The target was a DUF5753 domain-containing protein from the Terrabacteria group, possibly just one domain of it. Its site spanned several strands, their adjoining loops and a helical face, mixing hydrophobic patches with a number of acidic side chains.

Target sequence: MASLSSLFVAGPGGVMTDEVGVVTGDLELCTELSDDGKLSAAVRYEGAEEWYAVTGGSCVLADPRDHEQVHSLLLGILHRPDG

The starting binder, an antibody Fv: VH: QVQLVQSGAEVKKPGASVKVSCKASGYTFTDYFIHWVRQAPGQGLEWMGYIVPIRGHTKYAQNFQDRVTMTRDTSISTAYMELSRLRSDDTAVYYCARMEIQPQVGNFFDYWGQGTTVTVSS VL: DIVMSQSPSSLSASVGDRVTITCKSSQSLTDKFMGINYLAWYQQKPGKSPKLLIYWASDLASGVPDRFSGSGSGTDFTLTISSLQPEDFATYYCQQRDIGWTFGQGTKLEIK

Predicted starting complex, target first:
Amino acid sequence: MASLSSLFVAGPGGVMTDEVGVVTGDLELCTELSDDGKLSAAVRYEGAEEWYAVTGGSCVLADPRDHEQVHSLLLGILHRPDG
Amino acid sequence: QVQLVQSGAEVKKPGASVKVSCKASGYTFTDYFIHWVRQAPGQGLEWMGYIVPIRGHTKYAQNFQDRVTMTRDTSISTAYMELSRLRSDDTAVYYCARMEIQPQVGNFFDYWGQGTTVTVSS
Amino acid sequence: DIVMSQSPSSLSASVGDRVTITCKSSQSLTDKFMGINYLAWYQQKPGKSPKLLIYWASDLASGVPDRFSGSGSGTDFTLTISSLQPEDFATYYCQQRDIGWTFGQGTKLEIK
């Protein structure tokens, strides 16, 4: 099990989550890669204890070395500019 | 190579404001957070806040919330920190620091400016 | 706010010594669901800006010699220098970023 984590700021459209619906603002993204190749994404409000699963935020990776690239791609989508 | 170059030393009187600049080079300025951290003489490091240059979004430490303003100019890859209503205990070295949003360094401060000494005295 | 306490506040040692510096937080920095340790170590020489040494409690930053290592979890973390070199005499800070951004008060490492 490997985890990557990044702070980011979500735009007004936010991030849809399974537990609480859309979250916005100062967030942290975590992606976990299980030993069987399943990747899952969760977010929390910066500094909060509670994590929320990103809706539709899972996939299976054929190569565990791609974990970092998938995490980076998610950030590029989620870390949106204003305006 | 990544560099953060800060403006020069300032001497200010109580009640004045100071604006410190931090010019970034060697990387894409809008891809990273810029944090500001200060260090009073003989003291440790104190976090002041950050700016997210691509969006201009800021977050400030509670004890600076009413006196600090962080801005940036993306056309010249420069961040600014302005502290108002200065008092003698604001005498410190002020650092800017970069935080990568990619996971390679765990979102800690991988590159720092050289520091800007601000002295507040009458 | 999470309080970070370093021990010792200062330390004298000789070139070649093994040195251990500890950092204790007022609450766990290990995320119990994700297992990430939200702690870093920095080195600061007099008149210079801090330099990142260790992130995620145990990962070496780029260009940092392997005589530096970090360990720990929960509330207790350790920076170890296995064989001191002349350039290692500096002040060392831990930093948490789980809830907010807090540095320890520093540990000054001096030549004996």

Every complex was modelled, so the structures and binding outcomes alike are predictions rather than measurements. Binder residues carry HC or LC for the heavy or light chain, and unprefixed residues belong to the target. Numbering is sequential along each chain. Each variant was made from, and compared with, the best design so far, called the baseline.

LC I99K was predicted to be favorable for binding. The isoleucine in CDR-L3 had rested against Gly47 in a target loop. Lysine kept that contact and added a salt bridge to Glu49, probably because its long chain could pack while carrying a charge out to the acid. This variant became the baseline.

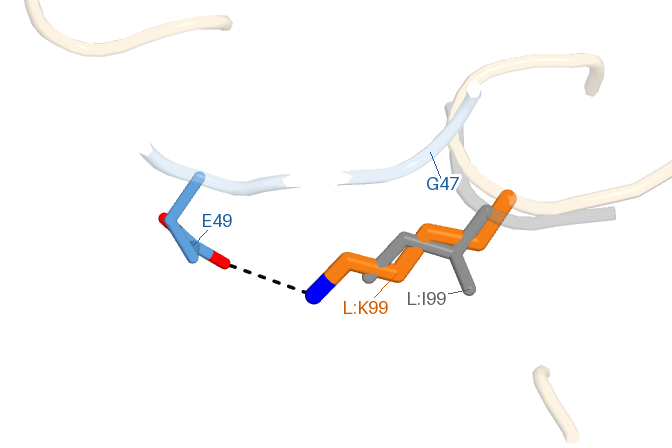
LC I99K beside Gly47 and Glu49, with the old side chain in gray, the new one in orange and target residues in blue. Here and below, any dashes link polar atoms that lie close in one sampled model; the discussion ignores those that don't recur across predictions.

Bearing HC F33V and HC P103K, the binder was expected to bind far less strongly. HC Phe33 in CDR-H1 had lain against Phe8, Val9 and His79, and HC Pro103 in CDR-H3 against Leu4 and His71. The variant could not be placed reliably on the target. Losing the aromatic ring or the rigid proline might have been responsible, but neither mutation was tested alone.

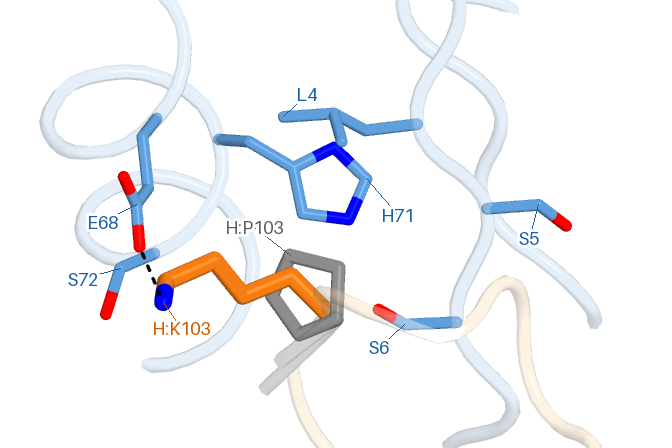
HC P103K among Leu4, Ser5, Ser6, Glu68, His71 and Ser72.

The LC D98N variant, modelled with the target, seemed no different as a binder. The salt bridge from this CDR-L3 position to Arg44 became a hydrogen bond, and LC Lys99 lost its bridge to Glu49. A neutral partner apparently sufficed for Arg44, but the baseline kept its aspartate.

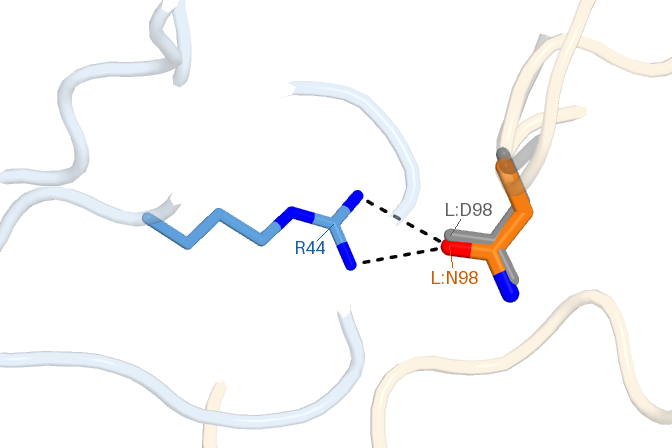
LC D98N next to Arg44.

For HC I101T, the model gave essentially unaltered binding. Threonine preserved the backbone hydrogen bond from CDR-H3 to Ser6 but gave up the packing against His79. Hydrogen bonds from HC Tyr50 to Glu46 and from HC Arg55 to the Ala10 backbone also disappeared, as did the contact of LC Trp56 with Leu4. Why these losses cost so little was unclear, and isoleucine stayed.

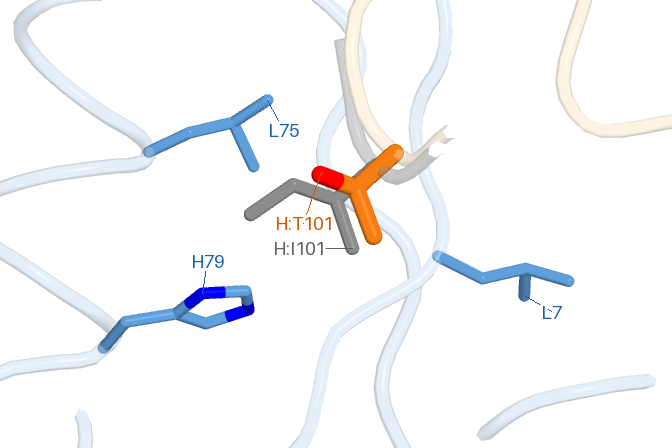
HC I101T with Leu7, Leu75 and His79.

The computed verdict on HC Y50F with HC I54V was an impaired binder. In CDR-H2, HC Tyr50 had hydrogen-bonded to Asp26 and Glu46, whereas phenylalanine made no lasting contact. Valine still met Pro81 as isoleucine had, while LC Ile36 slipped off Ser5. The missing hydroxyl seemed the likelier cause, although the pairing left that unproven.

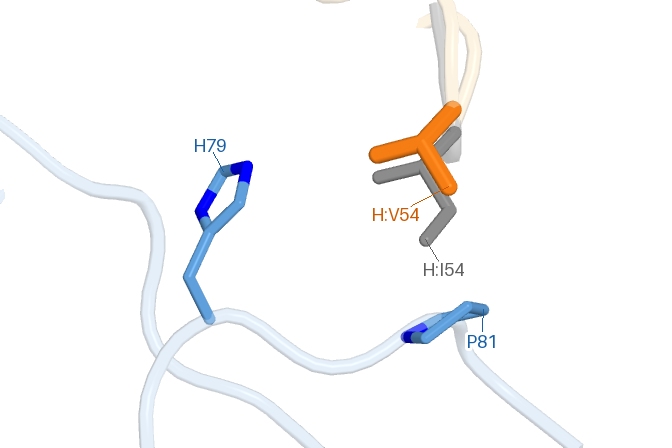
HC I54V near His79 and Pro81.

LC Y38H had no appreciable effect on predicted binding and was not kept. The CDR-L1 tyrosine had hydrogen-bonded to Ser5 and Glu28, while histidine only grazed those residues and Arg44. HC Arg55 lost its bond to Ala10 and LC Met34 left Trp51, but new packing of LC Phe33 on Ala42 and LC Ile36 on Leu4 may have compensated.

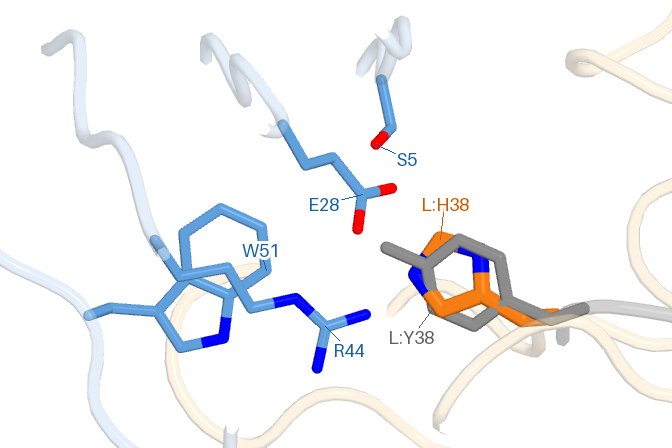
LC Y38H with Ser5, Glu28, Arg44 and Trp51.

Carrying HC H57K, the binder was predicted to hold the target less strongly. The CDR-H2 histidine had packed against Val9 and Asp26 and hydrogen-bonded to the latter. Lysine formed a salt bridge with Asp26 but left Val9, which HC Val52 now touched. The ring's combination of shape and hydrogen bonding apparently mattered more than a complementary charge.

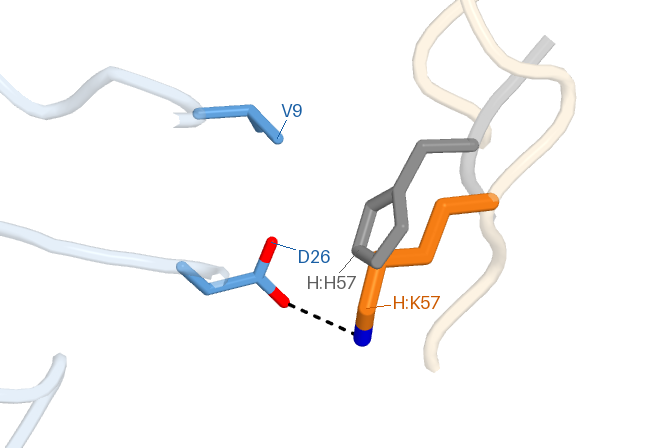
HC H57K beside Val9 and Asp26.

In its modelled complex, the LC M34N variant seemed a stronger binder. The CDR-L1 methionine had spread across Cys30, Glu32 and Trp51; asparagine kept only the Cys30 contact and the backbone hydrogen bond to Ser3. LC Phe33 gained Ala42, and LC Tyr38 packed against Ser5 but lost its bond to Glu28, while LC Arg97 approached the like-charged Arg44. These mixed changes offered no clear explanation, though a smaller, polar residue may have let the loop settle better. This variant became the baseline.

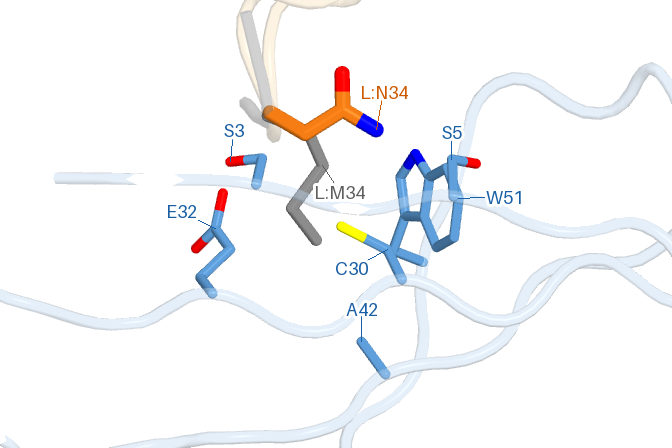
LC M34N among Ser3, Ser5, Cys30, Glu32, Ala42 and Trp51.

Modelling LC F33I gave severely impaired binding. The CDR-L1 phenylalanine had sat against Ala42 and Trp51, and with isoleucine no dependable binding arrangement emerged. A shorter, branched side chain probably could not replace a flat ring against the tryptophan, despite being hydrophobic too.

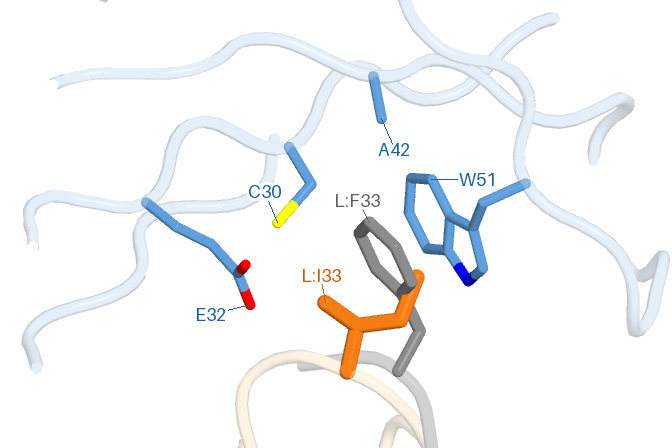
LC F33I laid onto the baseline's pose, with Cys30, Glu32, Ala42 and Trp51.

LC F33Y was judged a roughly equivalent binder in the prediction. Tyrosine retained the contacts with Ala42 and Trp51 and extended to Glu32. Set beside the isoleucine result, this suggested that the aromatic ring was what counted and that a hydroxyl was merely tolerated. Phenylalanine remained in the baseline.

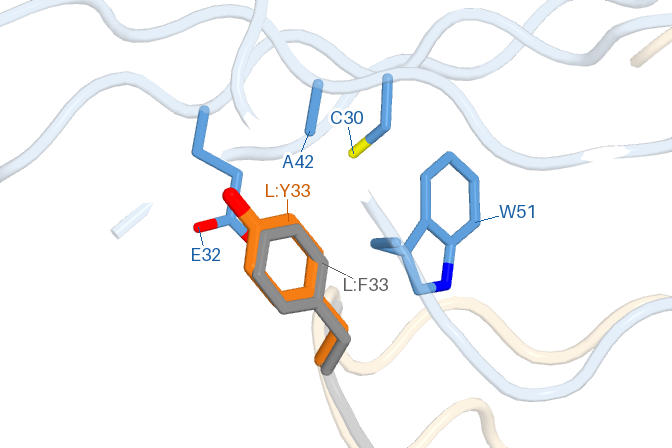
LC F33Y with Cys30, Glu32, Ala42 and Trp51.

HC I54L was computed to have little or no effect. Isoleucine had leaned on Pro81, whereas leucine lost that contact and only brushed His79. This bit of CDR-H2 packing therefore seemed to contribute little, and the mutation was not carried forward.

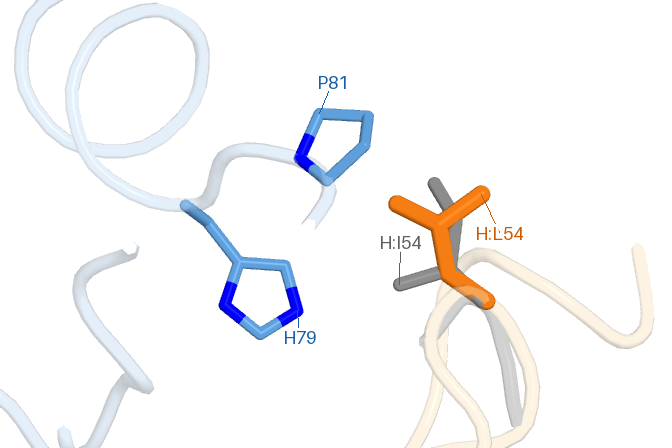
HC I54L near His79 and Pro81.

With HC Y50N and HC H57V, the binder was expected to bind much less strongly. The tyrosine and histidine had both hydrogen-bonded to Asp26, with the former also bonding to Glu46 and the latter covering Val9. The variant yielded no trustworthy complex. Shortening both side chains plausibly dismantled this polar network, though their separate shares were unknown.

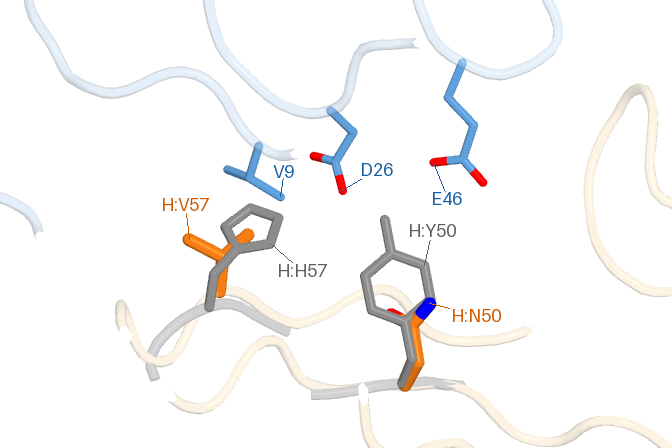
HC Y50N and HC H57V laid onto the baseline's pose, with Val9, Asp26 and Glu46.

The HC R55H variant, as modelled, appeared to be a far weaker binder. From CDR-H2, arginine had hydrogen-bonded to the Ala10 backbone, packed against Pro81 and formed a salt bridge with Asp82. Histidine touched Pro81 and Asp82 but made neither polar interaction, and HC Lys59 stopped packing against Glu46. The shorter, mostly neutral side chain probably lacked the necessary reach and charge.

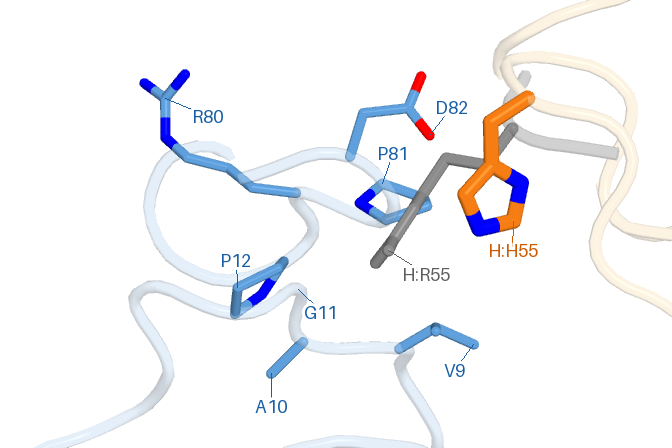
HC R55H with Val9 to Pro12 and Arg80 to Asp82.

For HC Q102G together with LC I36K, the model returned improved binding. In CDR-H3, glutamine had hydrogen-bonded to Ser72, while glycine only skimmed Ser6 and Leu75. In CDR-L1, lysine kept the isoleucine's contacts with Ser3 and Ser5, added Leu4 and hydrogen-bonded to the Ser3 backbone. Around it, LC Phe33 reached Cys30, LC Trp56 met Ser5 and LC Tyr38 regained its bond to Glu28, although losses included the bond from LC Asn34 to Ser3. A closer fit along this strand or a freer CDR-H3 could have explained the gain, so neither mutation earned sole credit. Both entered the baseline.

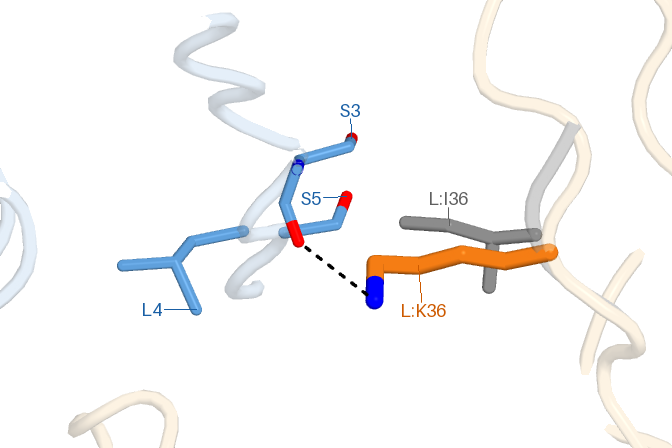
LC I36K alongside Ser3, Leu4 and Ser5.

The predicted verdict on HC D31I with LC W56R was a greatly impaired binder. HC Asp31 in CDR-H1 had made no persistent contact, and isoleucine there gained a backbone hydrogen bond to His79. In CDR-L2, tryptophan had packed against Ser5, whereas arginine scarcely reached Leu4. LC Lys36 came away from Leu4 and Ser5, and LC Trp101 lost a hydrogen bond to Glu46. Repulsion between the new arginine and LC Lys36 was one possible cause, but neither mutation was isolated.

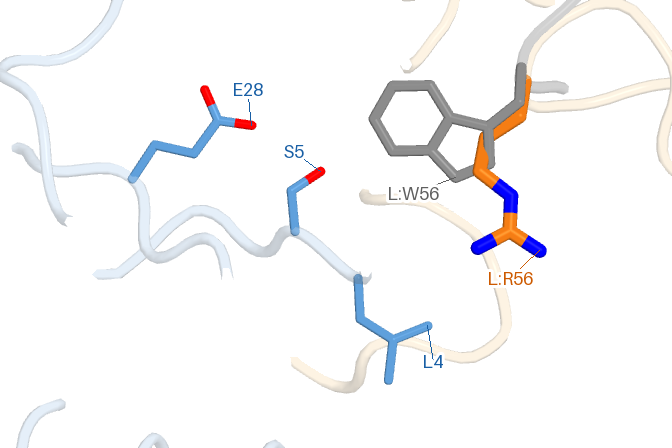
LC W56R with Leu4, Ser5 and Glu28.

HC R55E was strongly unfavorable in the model. In this baseline the arginine made only glancing contact with Val9, Ala10, Gly11 and Pro81. Glutamate packed against Pro81, and HC Gly102 gained a backbone bond to Ser6, but HC Phe33 lost His79 and LC Lys36 lost Leu4. The direct contacts hardly explained so large a drop. As with histidine, losing the positive charge near Asp82 may have mattered, here with repulsion added.

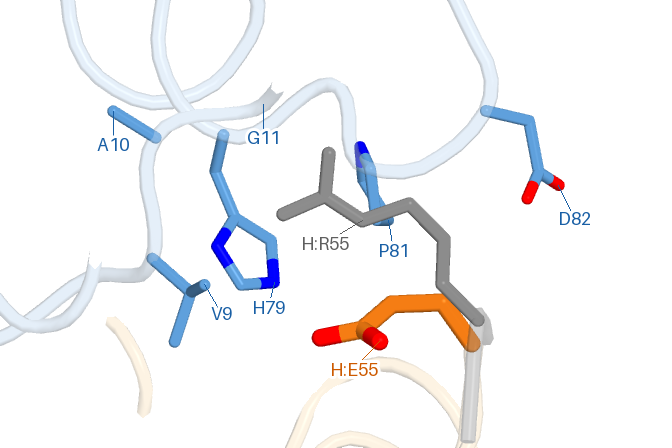
HC R55E with Val9, Ala10, Gly11, His79, Pro81 and Asp82.

The best design of the series carried LC I99K, LC M34N, LC I36K and HC Q102G. Its predicted binding ranked far above that of the start, and its interface was modelled with confidence.

Its sequence: VH: QVQLVQSGAEVKKPGASVKVSCKASGYTFTDYFIHWVRQAPGQGLEWMGYIVPIRGHTKYAQNFQDRVTMTRDTSISTAYMELSRLRSDDTAVYYCARMEIGPQVGNFFDYWGQGTTVTVSS VL: DIVMSQSPSSLSASVGDRVTITCKSSQSLTDKFNGKNYLAWYQQKPGKSPKLLIYWASDLASGVPDRFSGSGSGTDFTLTISSLQPEDFATYYCQQRDKGWTFGQGTKLEIK

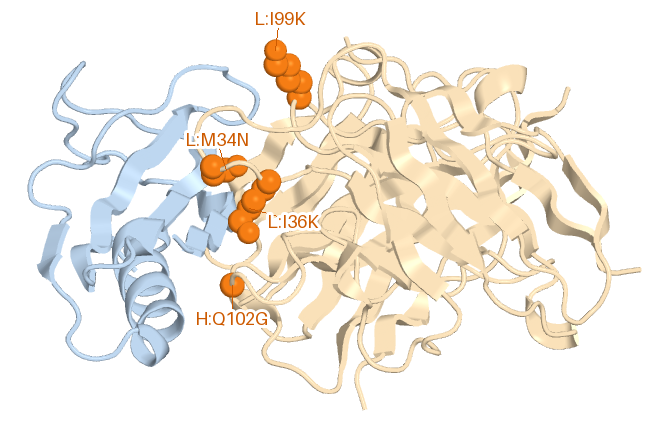
The whole final complex, with the target in pale blue, the binder in pale orange and side chains that differ from the start as orange spheres.

Overall, the predictions favored a binder that covered the target's hydrophobic patches with rings: LC Phe33 or a tyrosine against Trp51, and probably HC Phe33 against Phe8 and His79 and HC Pro103 against Leu4 and His71. Along Ser3 to Ser5, the preferred combination had LC Lys36 and LC Trp56, with the small, polar LC Asn34 nearby and glycine at HC 102. HC Met99, HC Asn107, LC Arg97 and LC Trp101 surrounded Leu7 but were never varied.

The acidic residues called for particular partners. The predictions favored lysine at LC 99 for Glu49 and arginine at HC 55 near Asp82, but the hydrogen-bonding rings of HC Tyr50 and HC His57 for Asp26. HC 54, HC 101, LC 38 and LC 98 each tolerated a modest change. The changes to avoid were removing the aromatic ring at LC 33, giving up the arginine at HC 55, stripping the donors around Asp26, and trading a well-fitted ring for a lysine simply because an acid lay nearby.